Student: The target is the ribonuclease P protein component.

Target sequence: MSTYAFNRELRLLTPEHYQKVFQQAHSAGSPHLTIIARANNLSHPRLGLAVPKKQIKTAVGRNRFKRICRESFRLHQNQLANKDFVVIAKKSAQDLSNEELFNLLGKLWQRLSRPSRG

Starting binder: HFDAELQGLHDKVAGVERELEERLEAAVRAGDHERTVELGEDIIAQLIEILGELRHYLRRNPQSAANVQEVLDFAFSVYARAQAAVNAAKRALQ

Structure prediction before any mutation:
Amino acid sequence: MSTYAFNRELRLLTPEHYQKVFQQAHSAGSPHLTIIARANNLSHPRLGLAVPKKQIKTAVGRNRFKRICRESFRLHQNQLANKDFVVIAKKSAQDLSNEELFNLLGKLWQRLSRPSRG
Amino acid sequence: HFDAELQGLHDKVAGVERELEERLEAAVRAGDHERTVELGEDIIAQLIEILGELRHYLRRNPQSAANVQEVLDFAFSVYARAQAAVNAAKRALQ
């Protein structure tokens, strides 16, 4: 996944996009990270990552966070809704073990992948 | 006119724009491609965080959509500038 995919997602913030976000997709989070989910018109989910240096100062830490997010996404992708998911790191994410972070992401994917019940 | 919360988000984008102009563009002029990628990607990450805050604000203030769009347009302009610099620097590093 690439930064370009998030650029296109952000450039398409039209009134119709806002309506979908209001009705269908939402954010979920914890003290350690936030995930924003937005419906897409694709047949698959997509992942984006934002790991500001102000939150995680070391490159090793940022790369570790990104790697765990990508692996968790890859392993859950058959269960995810067709949404663009953006994971935004908070400082305390670096305090979680790999297993704790992986389990947290798994729970959040499930919460954000529930269909809107009409 | 923006309320205080939206003005704060606008000011965050303005701060990121200053970082782009003062630090990223200096790295570009110096030909420091690795630093250009590092700074540009961090600028993009900061903008994505601000966009998330704007979405949260808009959910609570749906009548402010036009004002939010002004801040989004500003954020997109900074995003595009950072992304262009990153793309050019990555090509130079190939």

Tutor: All the structures and outcomes here are computed predictions rather than measurements, so real binding may differ.

Student: The first step is L58Q/Y79A. Is its effect on affinity positive, negative, or null?

Tutor: Negative, by prediction. Neither the binder's Leu58 in helix 2 nor its Tyr79 in helix 3 has a steady target contact, yet the variant cannot be placed reliably. Losing two large side chains may unsettle the helices, but the swaps cannot be judged separately. The starting design remains the incumbent.

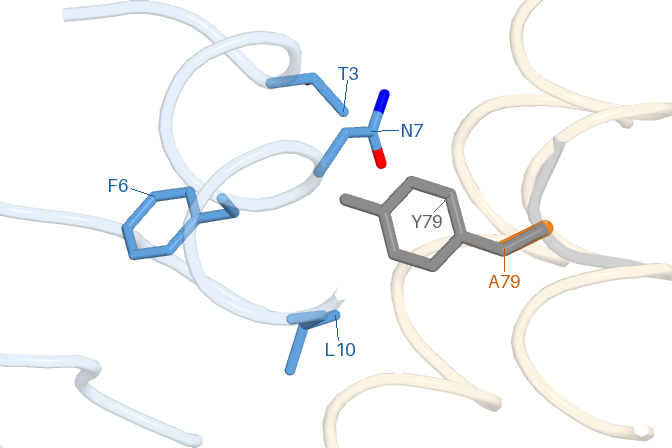
Y79A overlaid on the earlier pose, with the old side chain gray, the new one orange, and target residues Thr3, Phe6, Asn7 and Leu10 blue. Here and below, any dashes link polar atoms that lie close in one sampled model; the text goes by what most predictions agree on, which may be fewer bonds.

Student: What does A80R do to the binder's affinity?

Tutor: It is predicted to raise it greatly. In binder helix 3, Ala80 has no lasting contact, whereas Arg80 lies against the target's Pro15. The longer side chain probably spans a gap that alanine cannot. This variant becomes the incumbent.

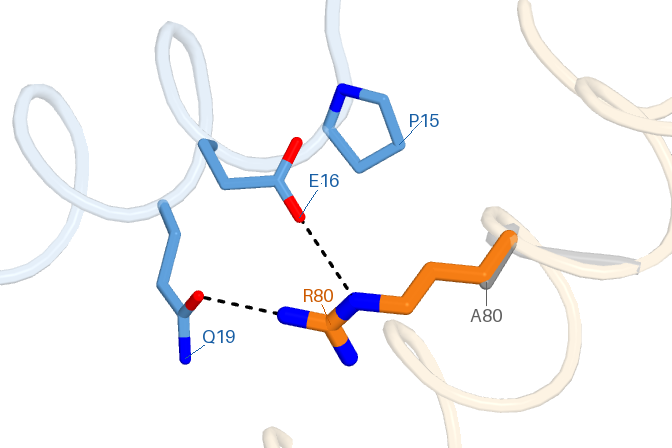
A80R with the old binder overlaid on the new pose, near target Pro15, Glu16 and Gln19.

Student: Summarise the binding consequence of E38Y.

Tutor: Much reduced binding is expected. The binder's Glu38, in helix 2, rests against the target's Lys53 and forms a salt bridge with it. With Tyr38 the binder sits differently, and the ring meets target Ala50, Pro52, Gln55 and Ile88, with a hydrogen bond to the Ala89 backbone. A well-connected residue can still belong to a poorer overall arrangement. Glu38 stays.

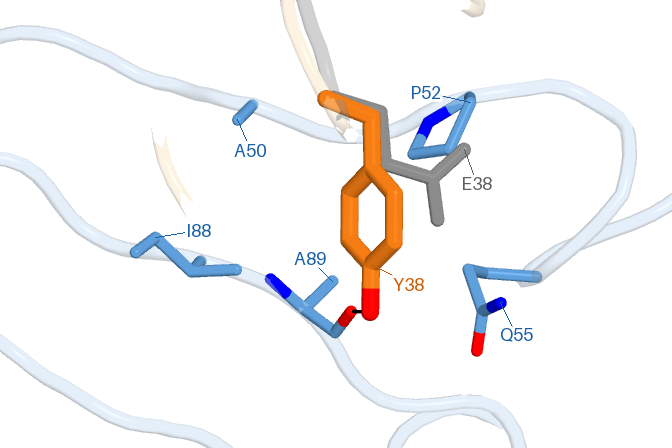
E38Y with the old binder overlaid on the new pose, near target Ala50, Pro52, Gln55, Ile88 and Ala89.

Student: Does E38D/Q83F weaken or strengthen binding?

Tutor: It sharply weakens predicted binding, and the pair is dropped. Aspartate shortens the binder side chain that reaches target Lys53, while phenylalanine replaces Gln83, a helix 3 residue with no steady partner. No dependable arrangement emerges, so the contacts cannot tell us which swap is responsible.

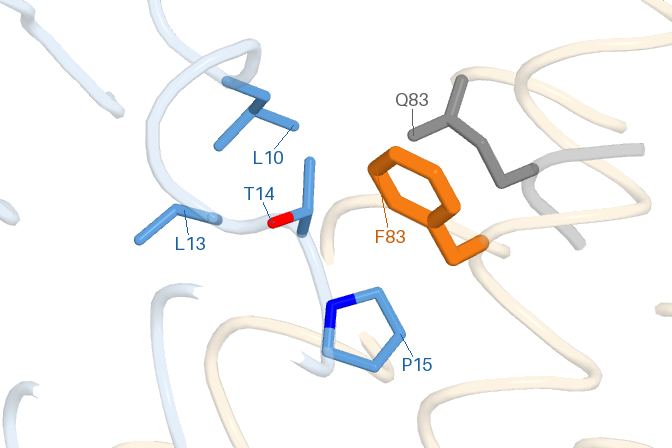
Q83F with target Leu10, Leu13, Thr14 and Pro15.

Student: Is the binder improved by E38M?

Tutor: It appears not; modelled binding is far worse, and the binder's placement becomes uncertain. Methionine is long like glutamate but cannot pair with the charge of target Lys53. Together with tyrosine, it suggests that a bulky, uncharged side chain suits this spot poorly, though it does not prove the salt bridge essential. The incumbent stands.

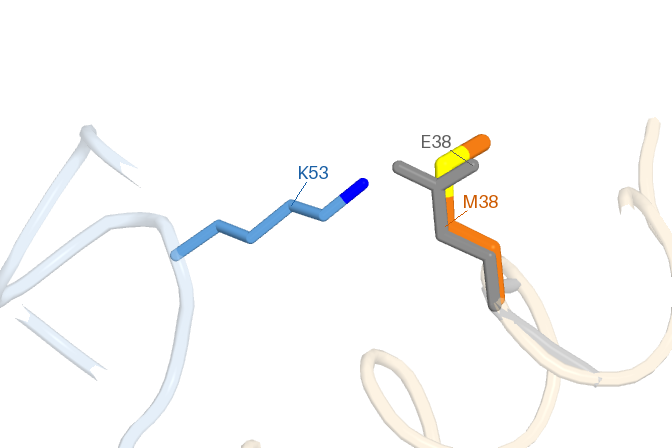
E38M overlaid on the earlier pose, beside target Lys53.

Student: Predict the consequence of D42R for target engagement.

Tutor: Probably much weaker engagement. Asp42, in binder helix 2, touches target Lys53 and hydrogen-bonds to its backbone. The arginine variant finds no convincing position on the target. A long, positive side chain likely forfeits that bond and repels the lysine, so Asp42 is kept.

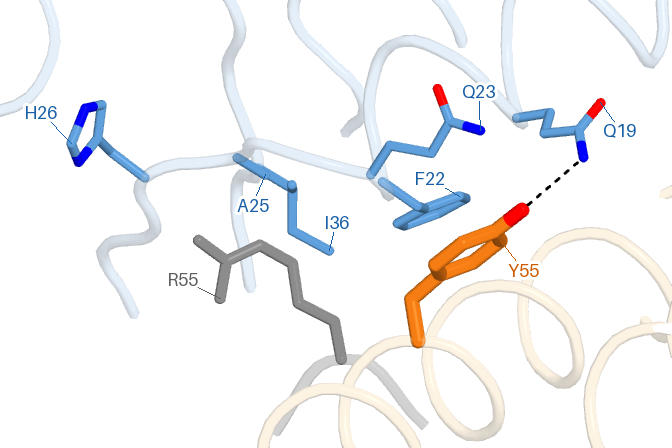
D42R overlaid on the earlier pose, beside target Pro52 and Lys53.

Student: Is the effect of R55Y positive, negative, or null?

Tutor: Negative for predicted affinity. Arg55, in binder helix 2, contacts target Phe22 and Ala25 and hydrogen-bonds to the Ala25 backbone. Tyr55 instead lies against Gln19, Phe22 and Gln23, bonding to Gln19. The binder's Arg59 gains a hydrogen bond to the backbone of target Phe22, but its Phe76 loses target Tyr18. The exchange seems to cost more than it returns, and the swap is set aside.

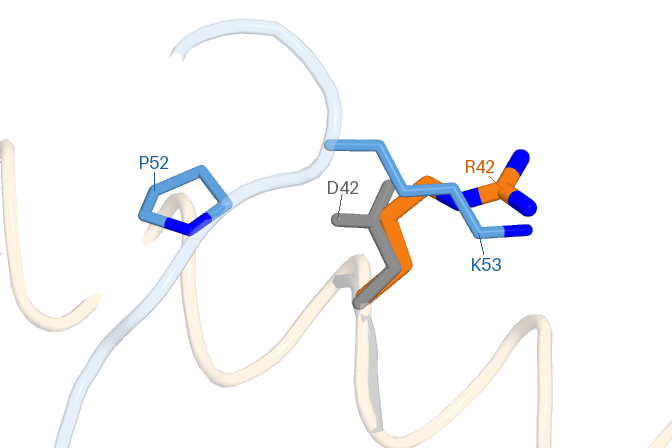
R55Y with target Gln19, Phe22, Gln23, Ala25, His26 and Ile36.

Student: What does E49T do to affinity?

Tutor: It lowers it, in the prediction. Glu49, in binder helix 2, lies along target Pro52 and Ile88 and hydrogen-bonds to target Gln55. Threonine keeps only Ile88, although binder Arg55 picks up target Ile36. The lost contacts may not be the cause, since threonine branches close to the backbone and tends to suit helices poorly. Glu49 stays.

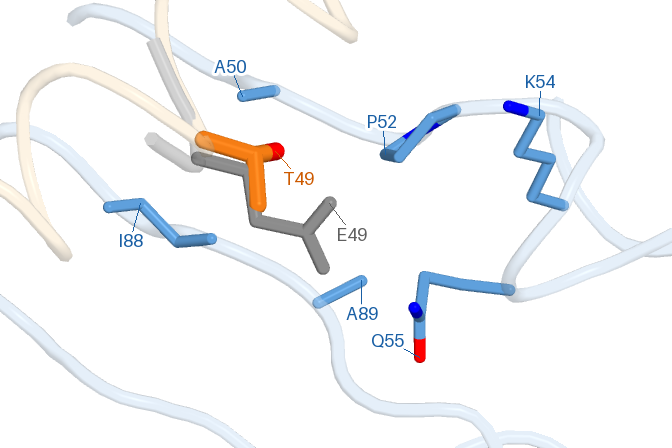
E49T with target residues including Pro52, Gln55 and Ile88.

Student: Sum up what F76H means for binding.

Tutor: Greatly reduced binding, as modelled. The binder's Phe76, in helix 3, nestles against target Pro15, Tyr18 and Gln19. With histidine, no trustworthy complex is predicted. Its smaller, more polar ring is probably a poor substitute against the proline and tyrosine rings. The incumbent keeps Phe76.

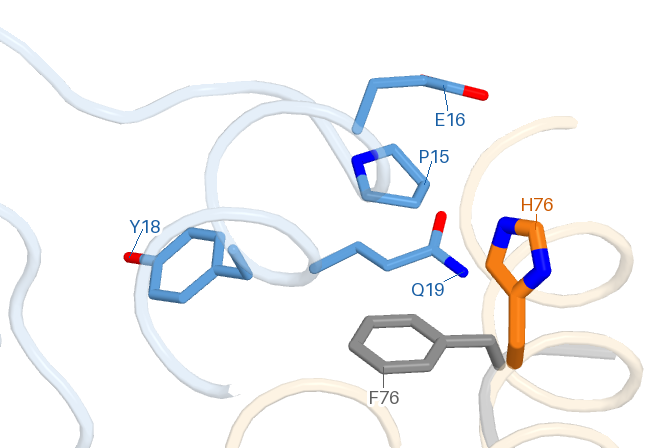
F76H overlaid on the earlier pose, with target Pro15, Glu16, Tyr18 and Gln19.

Student: Does D42L/G52L weaken or strengthen binding?

Tutor: It is expected to weaken it severely. In the incumbent's helix 2, Asp42 bonds to the backbone of target Lys53, and Gly52 only grazes target Phe22, Ile36 and Ile88. The variant docks differently, with Leu42 on target Ala50 and Pro52, and Leu52 on target Ala25. The missing bond, crowding where glycine leaves room, or both could explain the shift. Neither swap is kept.

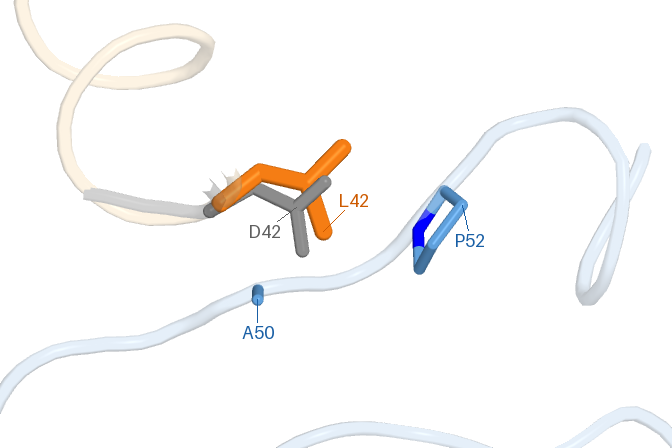
D42L with the old binder overlaid on the new pose, near target Ala50 and Pro52.

Student: Does D42N/L51Y improve the binder?

Tutor: Apparently not; computed binding falls steeply. The binder again shifts, and its Asn42 bonds to the backbone of target Leu49 rather than Lys53. Leu51, in binder helix 2, rests on target Phe22, while Tyr51 spreads across Gln19, Phe22 and Gln23. Either the lost charge or the added bulk could be responsible. The incumbent is unchanged.

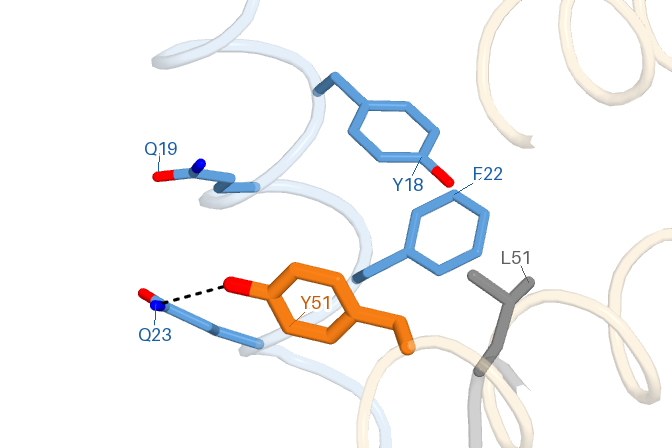
L51Y with target Tyr18, Gln19, Phe22 and Gln23.

Student: Predict how R55H affects engagement.

Tutor: Probably stronger engagement. The binder's His55 gives up arginine's contact with target Phe22 and its bond to the Ala25 backbone, but fits against Ala25, His26, Ser27 and Ile36 and hydrogen-bonds to Ser27. Binder Glu49 also settles against target Gln55. A compact polar ring seems to suit this patch of strands and loop, whereas the larger tyrosine sits over the target's helix. R55H joins A80R in the incumbent.

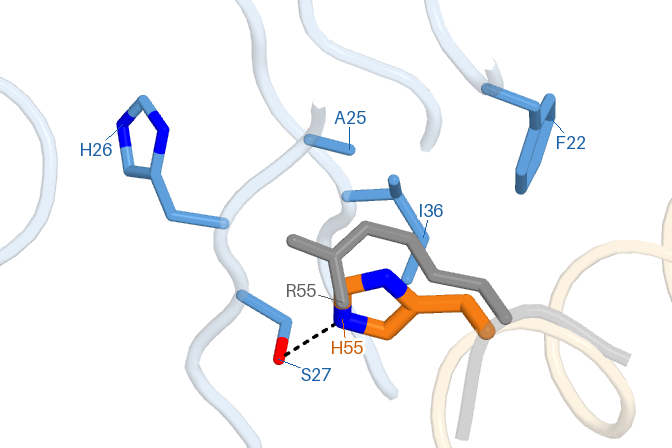
R55H with target Phe22, Ala25, His26, Ser27 and Ile36.

Student: Is the effect of E38G on affinity positive, negative, or null?

Tutor: About null, by prediction. The binder's Gly38 merely brushes target Lys53, and the salt bridge is gone, while binder Ile48 gains contact with target Phe22. The bridge therefore looks dispensable in this incumbent, and the trouble with tyrosine and methionine may lie in what they add. With no clear gain, Glu38 stays.

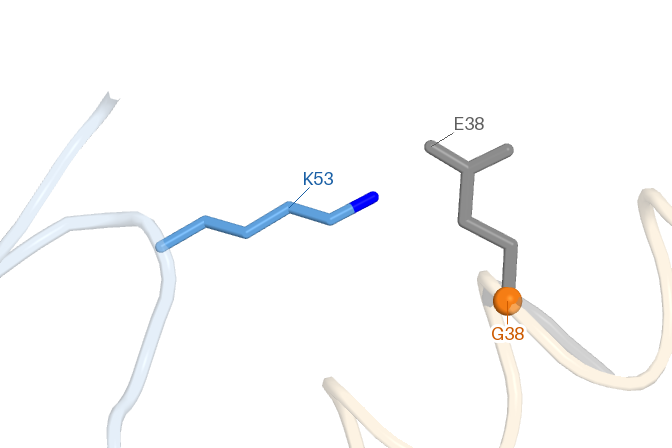
E38G beside target Lys53.

Student: What does Y79K do to affinity?

Tutor: It lowers predicted affinity a great deal. In this incumbent, Tyr79 sits against target Pro15 and Tyr18, which lysine scarcely contacts. Binder His55 also loses its bond to target Ser27, and binder Arg80 loses the salt bridge to target Glu16 and hydrogen bond to target Gln19 that it now makes. The broad ring probably steadies the interface beyond its own contacts, and it is retained.

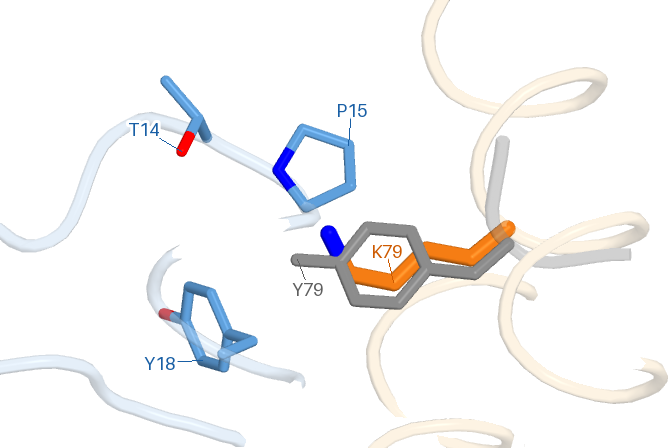
Y79K with target Thr14, Pro15 and Tyr18.

Student: Summarise the binding consequence of L72K/Q83F.

Tutor: Enhanced binding is predicted. Both swaps are in binder helix 3. Leu72 has no steady partner, but Lys72 hydrogen-bonds to the backbone of target Phe22. Gln83 by now touches target Pro15, and Phe83 covers both Thr14 and Pro15. Binder Ile48 also gains target Phe22. The new bond and the wider nonpolar surface may both help, but neither swap is tested alone, and Q83F fares badly in its earlier pairing with E38D. Both enter the incumbent.

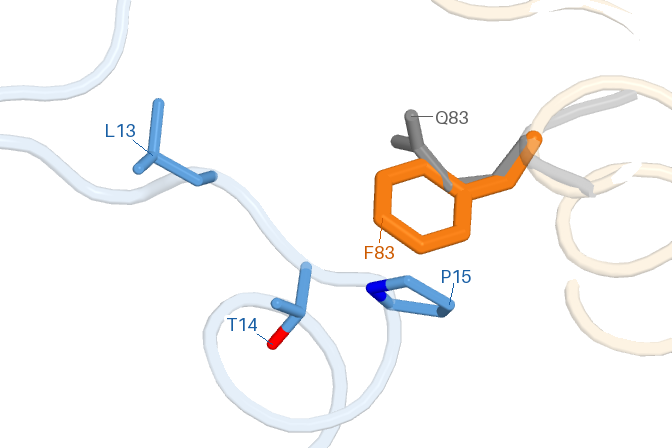
Q83F with target Leu13, Thr14 and Pro15.

Student: Does F76G weaken or strengthen binding?

Tutor: It greatly weakens modelled binding. Without its ring, binder position 76 loses target Pro15 and only skims Tyr18 and Gln19. The binder's Ile44 and Leu47 gain contacts with target Leu12 and Tyr18 respectively, but its Ile48 loses Phe22, and its His55 loses His26 and the bond to Ser27. As with histidine, the likely lesson is that this site needs a large nonpolar group. Phe76 stays.

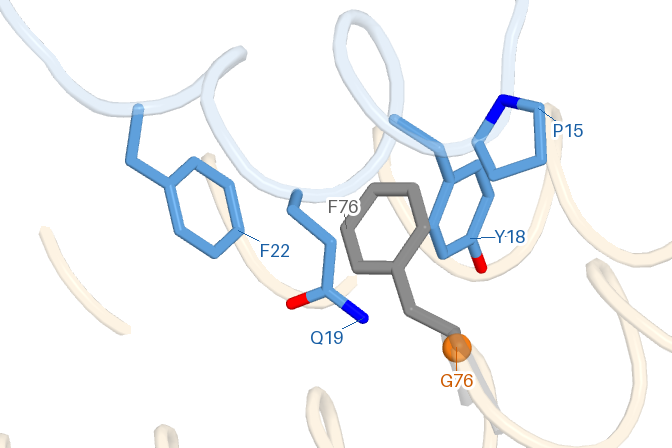
F76G with target Pro15, Tyr18, Gln19 and Phe22.

Student: Is the binder improved by E49A?

Tutor: It appears not; predicted binding hardly changes. The binder's Ala49 has only faint contact with target Pro52 and Ile88 and no bond to Gln55, so glutamate's contacts seem to add little here. Alanine favors helices, which fits the idea that threonine's drawback is its shape, though the two are tried on different incumbents. Glu49 is retained.

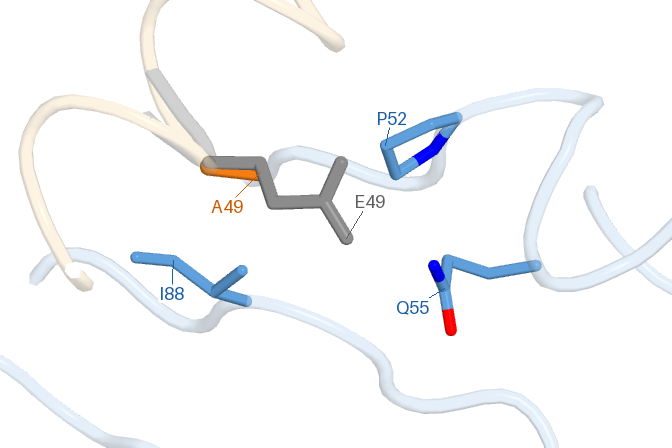
E49A with target Pro52, Gln55 and Ile88.

Student: Predict the consequence of L51Y alone for engagement.

Tutor: Probably far weaker engagement. Tyrosine touches target Phe22 as leucine does, but other contacts suffer. Binder Phe76 trades target Tyr18 for Glu16, binder His55 no longer rests on target Ser27, and binder Arg80 loses its salt bridge to target Glu16. The larger ring may wedge the surfaces out of alignment, which could also contribute to the D42N/L51Y result. Leu51 stays.

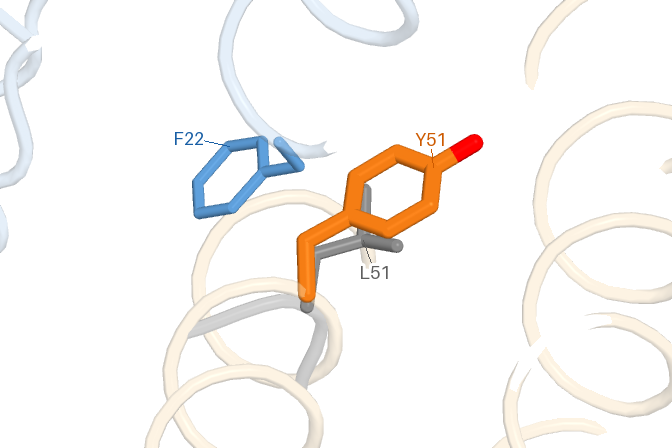
L51Y beside target Phe22.

Student: Is the effect of Y79F positive, negative, or null?

Tutor: Essentially null for computed affinity. The binder's Phe79 meets target Pro15 and Tyr18 just as tyrosine does. Set beside the lysine result, this suggests that the ring matters and the hydroxyl is optional. The incumbent keeps Tyr79.

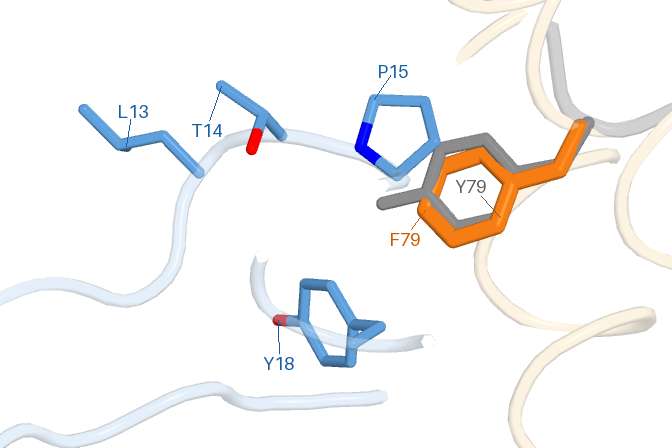
Y79F with target Leu13, Thr14, Pro15 and Tyr18.

Student: Which design comes out best overall?

Tutor: The one carrying R55H/L72K/A80R/Q83F, which is predicted to bind far better than the start, with a confidently modelled interface.

Its sequence is: HFDAELQGLHDKVAGVERELEERLEAAVRAGDHERTVELGEDIIAQLIEILGELHHYLRRNPQSAANVQEVKDFAFSVYRRAFAAVNAAKRALQ

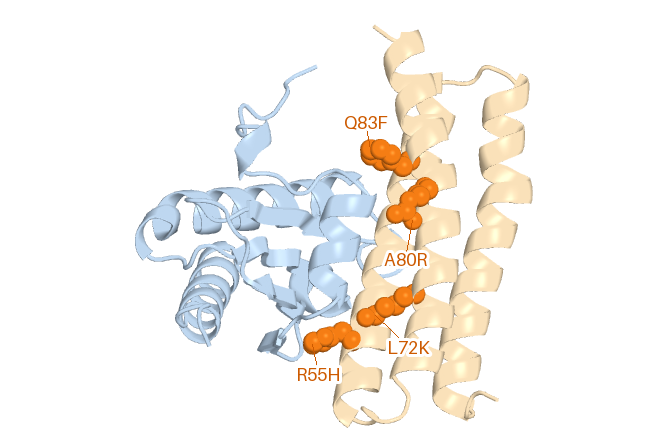
The whole final complex, with the target pale blue, the binder pale orange, and side chains that differ from the start as orange spheres.

Student: So what does this target want from a binder?

Tutor: The predictions favor two helices sharing the work. On binder helix 3, they favor aromatic rings against the target's Pro15 and Tyr18: phenylalanine at 76, and tyrosine or phenylalanine at 79. Arginine at 80 brings the clearest single gain and ends up engaging target Pro15, Glu16 and Gln19. The binder's Lys72 and Phe83 are favored as a pair.

On binder helix 2, they favor histidine at 55 facing target Ser27, leucine at 51 on target Phe22, and aspartate at 42 by the backbone of target Lys53. The binder's Ala45 and Ile48 supply nonpolar contact around target Ala50, and its Gln46 bonds to target Lys54, though none of these is varied.

Binder positions 38 and 49 tolerate glycine and alanine respectively, despite losing polar contacts. The predictions argue against bulky uncharged residues at 38, threonine at 49, arginine at 42, tyrosine at 51 or 55, and trading the rings at 76 and 79 for much smaller or more polar side chains.